User: The target is a Nif11 domain-containing protein from a Planctomycetaceae bacterium.

Target sequence: MLTNAELKTLAAAVRYASAHYDLKDARQQEEVAHLVQRYGYDRIGEIARAQAVCFPSADCEHGYSEDDHVEDTVSAVFCCLDG

Starting nanobody, numbered sequentially along the chain: QVQLVESGGGLVQAGDSLRLSCAASGRTSRYYPMGWFRQALGKEREFVAVISWSGRSTYYTDSVKGRFTISRDNAKNTVYLQMNSLKPEDTAVYYCARAGPGRLLPMAKSNEADYWGQGTQVTVSS

This is the structural model for those sequences.
């Protein structure tokens, strides 16, 4: 079970990824990588998806659904950890 | 580095089916958008299909809708293109591709990708 601090750490990364499709810096990458190491990709992915629903795109491209945005947001969180 | 290796191409007759496979190196491709493109002799490479990292979102070019299905098996790090009701105009070299984060739609709309496979030939005779 993630702590409230761990949930806030992940939410900050998801929020940044929803806006940029990237992670902010190496520290944010390390913080999320640590959560993935502790809880696994499946659990962190589940939570990140739920959090990403809370950060809808303000500048959605025409034809780009909110579901596609959430998909790309979670993709960005994990892609940035692989180096 | 990422390597993409396509397989499953061949010579078939119109109306036949083929299934293409793309084996991606490492689990890093699991979380990326993936797609299929094709290039017929003397033509530009064109978008065929894309799939999001989880498989929840897919897009197809109009000429293959209802006939082709893109899917992925993240446990095997593999992407598939099921091609049914093949036509001579489907004849092309088919390429697997991987795009970057947030690039699902640019892959479909602007043919953007970071990595490309070597291609597999599909030939459909009448």
């Amino acid at each position: 079970m993630l702590t409230n601090a761990e949930l806030k750490t992940l939410a900050a990364a998801v929020r940044y990824a929803s806006a940029h499709y990237d992670l902010k810096d190496a520290r944010q990458q390390e913080e999320v990588a640590h959560l993935v190491q502790r809880y696994g990709y499946d659990r962190i992915g589940e939570i990140a998806r739920a959090q990403a629903v809370c950060f809808p795109s303000a500048d959605c491209e025409h034809g780009y659904s909110e579901d596609d945005h959430v998909e790309d947001t979670v993709s960005a969180v994990f892609c940035c950890l692989d180096g | 580095q990422v390597q993409l290796v396509e397989s499953g191409g061949g010579l078939v007759q119109a109306g036949d089916s083929l299934r293409l496979s793309c084996a991606a190196s490492g689990r890093t491709s699991r979380y990326y958008p993936m797609g299929w493109f094709r290039q017929a002799l003397g033509k530009e490479r064109e978008f065929v299909a894309v799939i999001s990292w989880s498989g929840r979102s897919t897009y197809y070019t109009d000429s293959v809708k209802g006939r082709f299905t893109i899917s992925r098996d993240n446990a095997k790090n593999t992407v598939y293109l099921q091609m049914n009701s093949l036509k001579p105009e489907d004849t092309a070299v088919y390429y697997c591709a991987r795009a970057g984060p947030g690039r699902l739609l640019p892959m479909a709309k602007s043919n953007e990708a970071d990595y490309w496979g070597q291609g597999t030939q599909v030939t459909v005779s009448s």

Advisor: All structures and binding outcomes here are predicted from models of the complex, not measured.

User: Would Y31F make the starting nanobody, our template, a better binder?

Advisor: Probably not; predicted binding looks unchanged. Y31, in CDR1, rests against the target's Y41 and F78, and its backbone hydrogen-bonds to the target's S75. Phenylalanine preserves all of this, suggesting that the tyrosine hydroxyl adds little. The template keeps Y31.

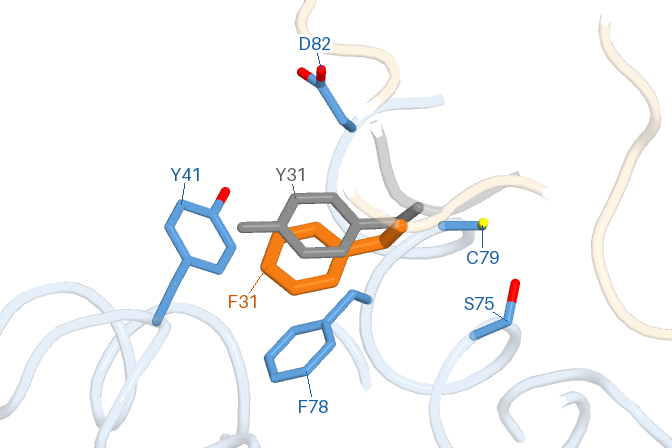
Y31F near the target's Y41, S75 and F78, with the old side chain gray, the new one orange and target residues blue. Only one of the repeated predictions is pictured each time, with dashes for its possible hydrogen bonds; the description keeps to bonds found in a majority of the models.

User: Can the S54F variant out-bind the template?

Advisor: No, it is predicted to fall far short. S54, in CDR2, hydrogen-bonds to the target's E71 through both backbone and side chain. With phenylalanine, the model finds no reliable binding position. The ring cannot replace the serine's hydroxyl and probably crowds the glutamate.

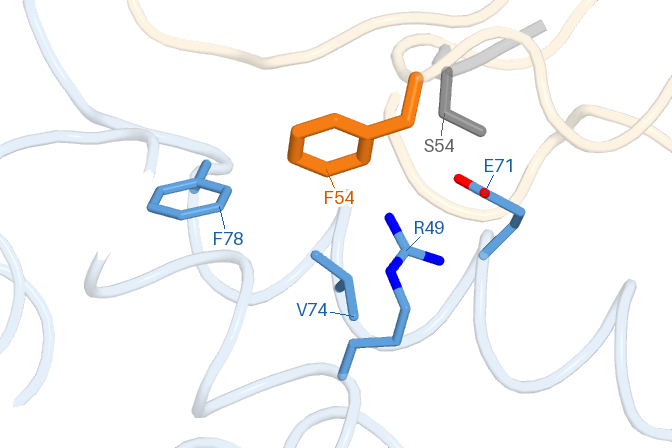
S54F with the target's R49, E71, V74 and F78.

User: If the template acquires T28D/Y31R/R56H, which way does binding move?

Advisor: Sharply downward, most likely, and no convincing complex emerges. In the template, T28 grazes the target's D82, Y31 lies against its Y41 and F78, and R56 leans on its R49 and E71. Placing an acid near D82, replacing an aromatic ring and shortening the arginine could each hurt, but their effects cannot be separated.

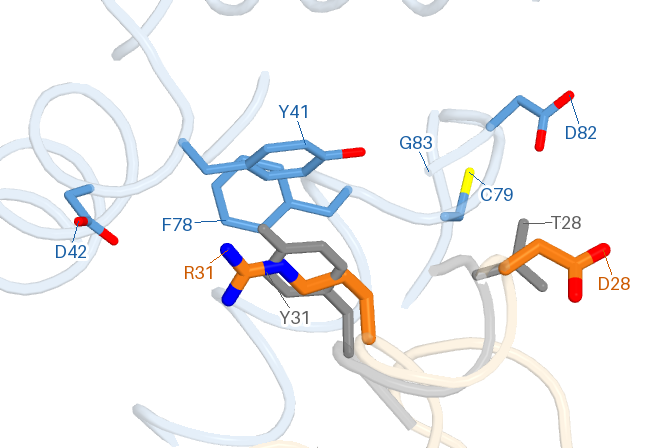
T28D and Y31R with the target's Y41, F78 and D82.

User: Suppose someone swaps in T28F alone. Is that an upgrade?

Advisor: Yes, a predicted upgrade. Where threonine only brushes the target's D82, phenylalanine settles against both L81 and D82. The binder's W53 also gains contact with the target's F78, though it loses a hydrogen bond to E71. The larger ring probably helps by covering nonpolar surface at the end of this target helix. T28F joins the template.

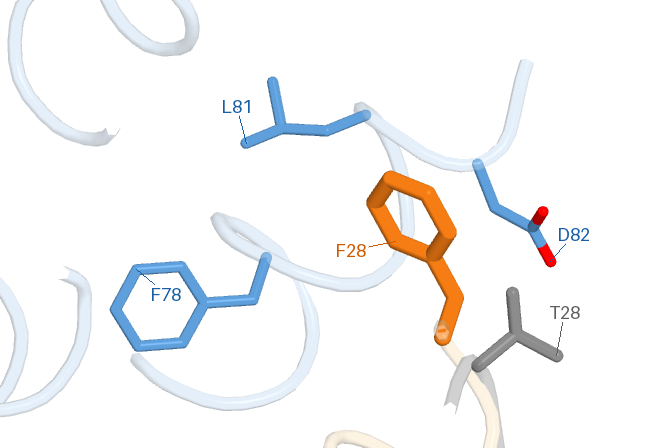
T28F with the target's F78, L81 and D82.

User: Would Y31S/Y32W/L104H improve the binder?

Advisor: Probably not; it looks far worse, with no dependable docking predicted. Serine removes the ring facing the target's Y41 and F78. Tryptophan replaces Y32, which touches the target's C79 and hydrogen-bonds to its D82. Histidine replaces CDR3's L104, which rests on the target's D68. With all these contacts at stake, no single change can be blamed.

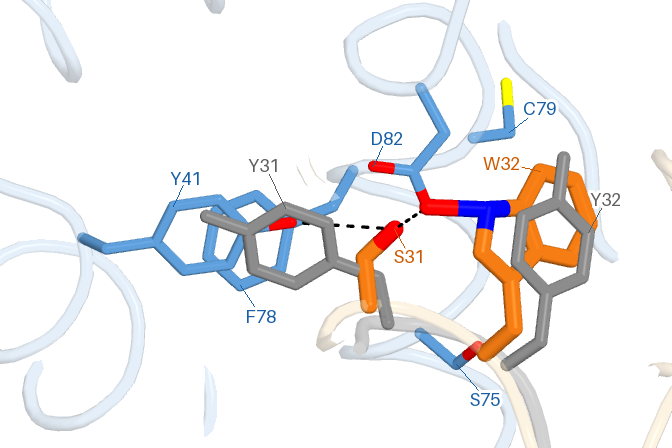
Y31S and Y32W with the target's Y41, F78, C79 and D82.

User: Can Y31F out-bind the template now that F28 is present?

Advisor: Yes, the prediction is that it can. Like tyrosine, F31 sits against the target's Y41 and F78 and keeps the backbone hydrogen bond to S75, so the contacts do not explain the gain. Since the same change ties earlier, its value seems to depend on F28, perhaps because the binder's rings fit a shared nonpolar patch better without the hydroxyl. Y31F is carried forward.

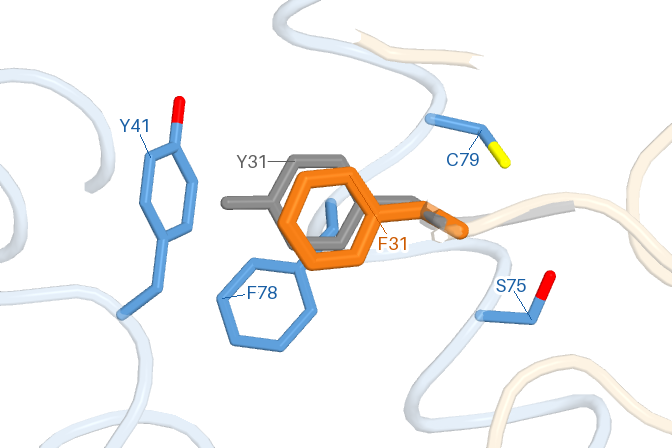
Y31F with the target's Y41, S75, F78 and C79.

User: With R27H/S52T/R56K added, which direction does binding take?

Advisor: Steeply downward, most likely. H27 fits closer to the target's Y41 than arginine does, and the binder's F31 picks up the target's D42, G45 and V74. However, T52 loses the serine's hydrogen bond to the target's E71, while K56 stops packing against R49 and E71 yet remains near R49's positive charge. The binder's Y32 also lets go of C79 and D82, and its W53 of S75. The nanobody seems to shift, with gains in CDR1 failing to offset the losses.

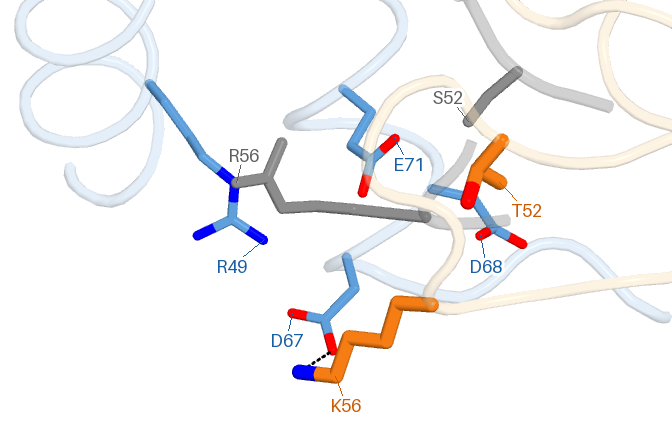
S52T and R56K with the target's R49, D68 and E71.

User: Say R103Y is swapped in. Does that upgrade binding?

Advisor: No, the prediction is more of a wash. Either side chain at this CDR3 position only skims the target's D72, so the arginine's charge apparently contributes little. The binder's P101 gains contact with the target's S75, and its G102 backbone hydrogen-bonds to D72, without a clear benefit. R103 stays.

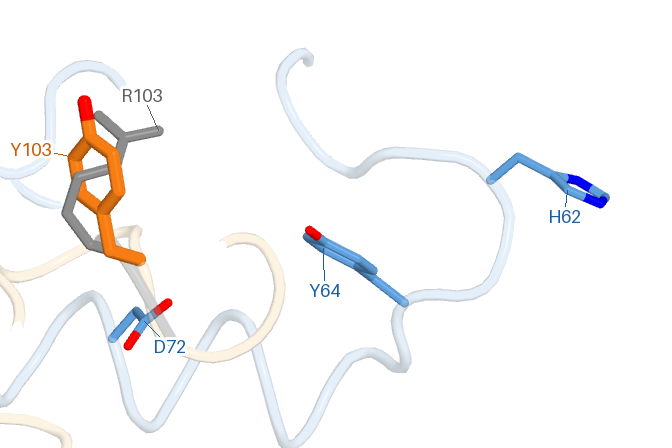
R103Y with the target's H62, Y64 and D72.

User: Would F31D make the binder better?

Advisor: Probably not; predicted binding is far worse, and the nanobody has no settled position. Aspartate replaces the ring that meets the target's Y41 and F78 with a short, charged group that is costly to shield from water. This lone change is good evidence that the patch favors a nonpolar partner.

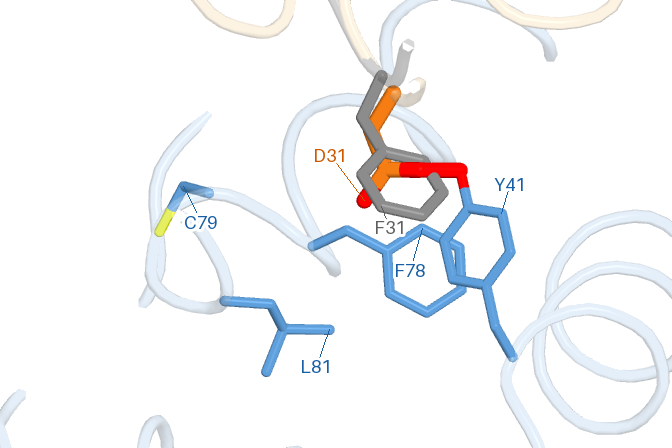
F31D with the target's Y41, F78, C79 and L81.

User: Can the S54I variant beat the template?

Advisor: No, it falls well short in the prediction, again without a trustworthy complex. Isoleucine is branched and has no hydroxyl to offer the target's E71. Together with S54F, this suggests that the position needs a small hydrogen-bond donor, although size and polarity are not tested separately.

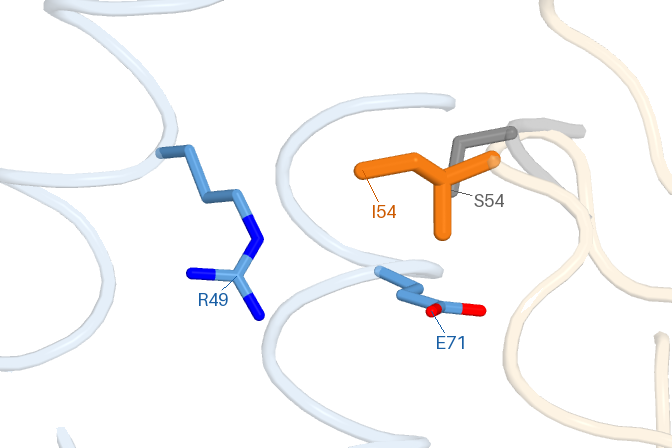
S54I with the target's R49 and E71.

User: If the template takes on F31W, where does binding go?

Advisor: Downward, most likely. Tryptophan retains the contacts with the target's Y41 and F78 and the backbone bond to S75, but the binder's W53 loses touch with F78. The larger ring may disturb that shared packing, so being aromatic seems insufficient without the right size. F31 stays.

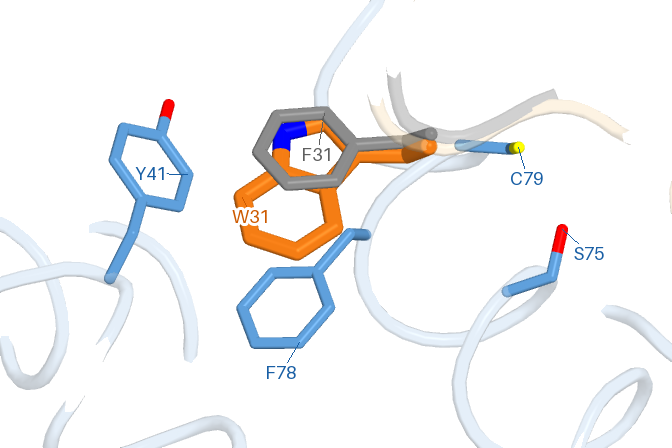
F31W with the target's Y41, S75, F78 and C79.

User: Suppose Y59H goes in. Is that an upgrade?

Advisor: Yes, an upgrade in the model. Both residues at this CDR2 position lie against the target's D68 and hydrogen-bond to it, so the contacts show no obvious cause. A more compact polar ring may simply suit the aspartate better. Y59H enters the template.

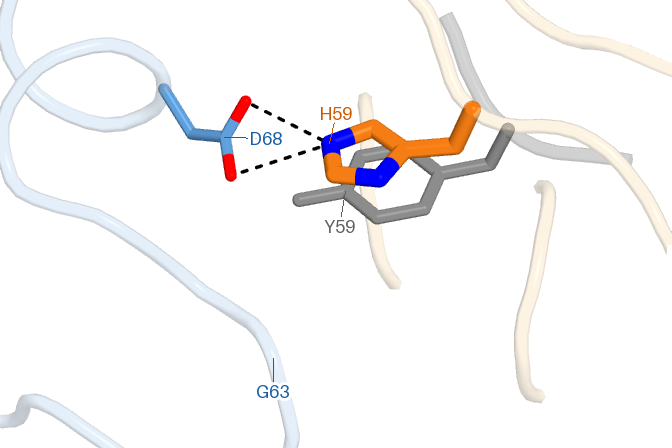
Y59H with the target's G63 and D68.

User: Would F28T/W53S/S54G give a better binder?

Advisor: Probably not; it looks much worse, and no credible docking is predicted. F28T undoes the earlier packing against the target's L81 and D82. W53S removes a ring spanning the target's E71, V74, S75 and F78, and S54G removes the hydroxyl bonded to E71. Each loss is plausibly harmful, but their shares are unknown.

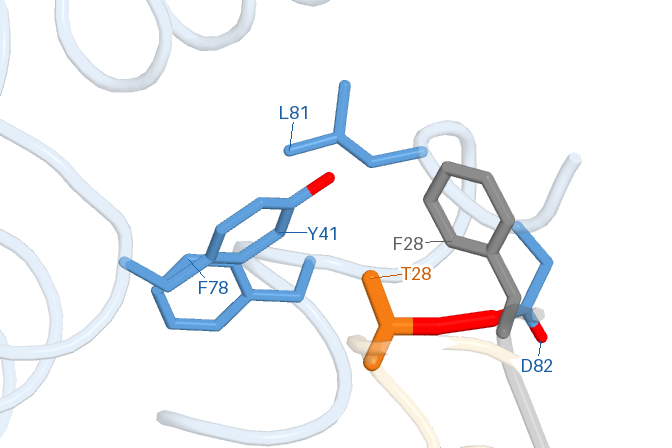
F28T with the target's F78, L81 and D82.

User: Can F31Y/S57Y/L105D out-bind the template?

Advisor: No, it is expected to fall far short, with no well-defined complex. Tyrosine at 31 docks in earlier designs, making the other changes likelier causes. S57Y puts a bulky ring where serine hydrogen-bonds to the target's D68. L105D replaces a leucine resting on the target's Y64 with an acid, near an already acidic surface.

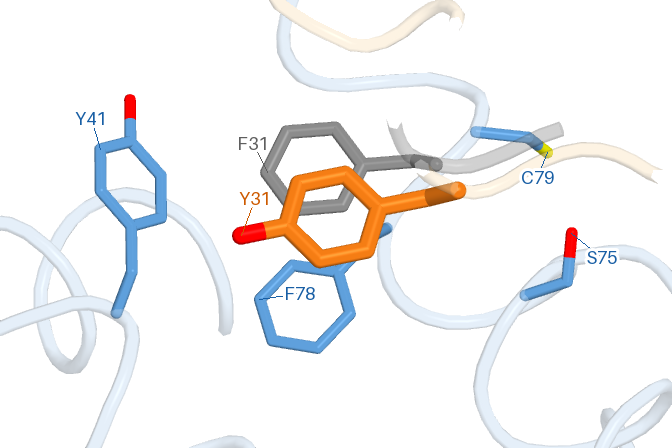
F31Y with the target's Y41, S75, F78 and C79.

User: Imagine the template acquires G55K. Which way does binding move?

Advisor: Far downward, most likely. G55 just grazes the target's E71, and lysine makes no lasting contact with the target, despite carrying the opposite charge to that glutamate. The contacts leave the size of the drop unexplained. One possibility is that a long side chain unsettles the CDR2 turn that presents the binder's W53 and S54.

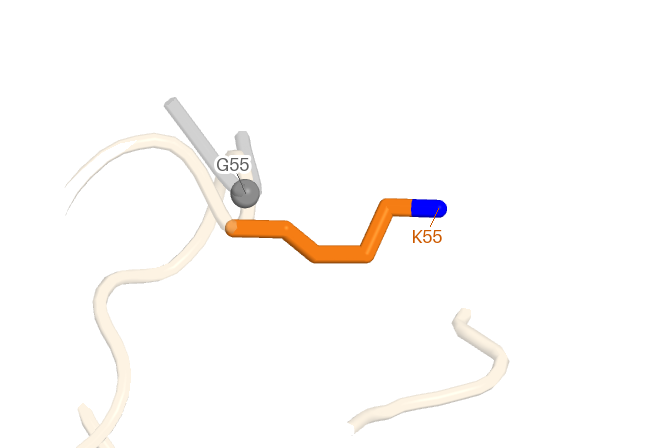
G55K, with no target residue close enough to be drawn.

User: Suppose someone swaps in G55A/S57T/A108G. Is that an upgrade?

Advisor: Yes, it is a predicted upgrade. T57 keeps the serine's hydrogen bond to the target's D68 and adds packing against D67 and D68, plausibly through its extra methyl group. A55, like glycine, only brushes the target's E71, and binder position 108 has no persistent contact before or after. The gain comes despite lost hydrogen bonds from the binder's L104 backbone to the target's D72, and from its K109 to the target's H62 backbone. S57T is the most visible candidate, but no variant isolates it. All three changes are kept.

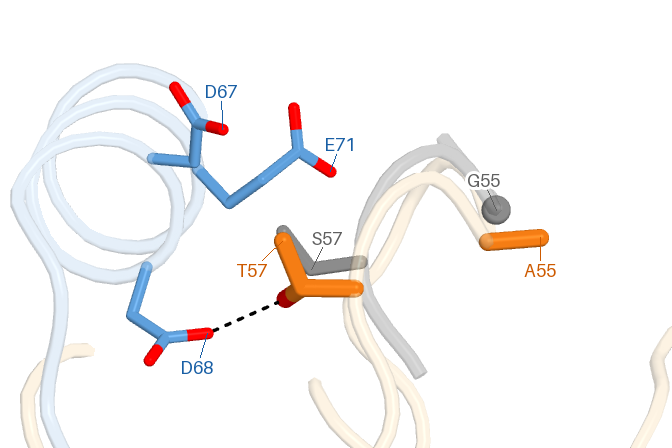
G55A and S57T with the target's D67, D68 and E71.

User: Which design comes out best overall?

Advisor: The one carrying T28F/Y31F/G55A/S57T/Y59H/A108G. It is predicted to bind far better than the starting nanobody, with a confidently modeled interface.

Its sequence: QVQLVESGGGLVQAGDSLRLSCAASGRFSRFYPMGWFRQALGKEREFVAVISWSARTTHYTDSVKGRFTISRDNAKNTVYLQMNSLKPEDTAVYYCARAGPGRLLPMGKSNEADYWGQGTQVTVSS

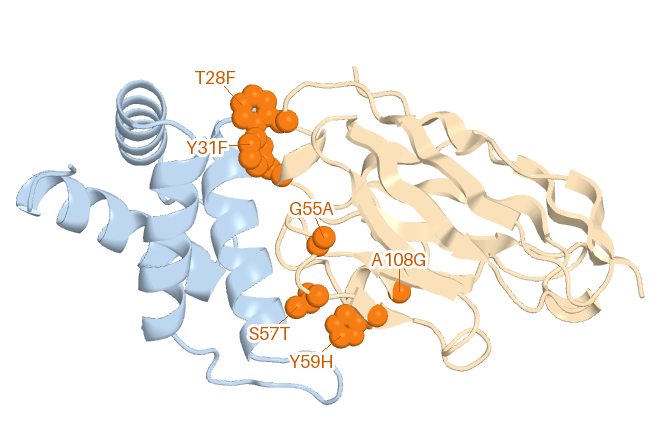
The whole final complex, with the target pale blue, the binder pale orange and side chains that differ from the start as orange spheres.

User: What does this target want from a binder?

Advisor: The predictions favor aromatic rings on the patch formed by the target's Y41, V74, F78, C79 and L81. Phenylalanine does best among the residues tried at binder positions 28 and 31, with Y32 and W53 packing alongside.

The target's acidic stretch appears to favor compact hydrogen-bond donors. The binder's S52 and S54 engage E71, while T57 and H59 engage D68, with H59 also reaching the target's G63 backbone in the final model. Nearby, the binder's R56 lies against the target's R49 and E71. CDR3 completes the interface, with P101 on the target's S75, A76 and C79, the G102 backbone bonded to D72, L104 on D68 and L105 on Y64. These CDR3 contacts, like those of Y32, S52, W53 and R56, are never tested by changing that residue alone.

The predictions argue against aspartate or an oversized ring at binder position 31, bulky nonpolar residues at 54, and lysine at 55, where glycine and alanine both appear to fit. Overall, they favor well-sized rings on the nonpolar patch and a compact, polar CDR2 against the target's D68 and E71.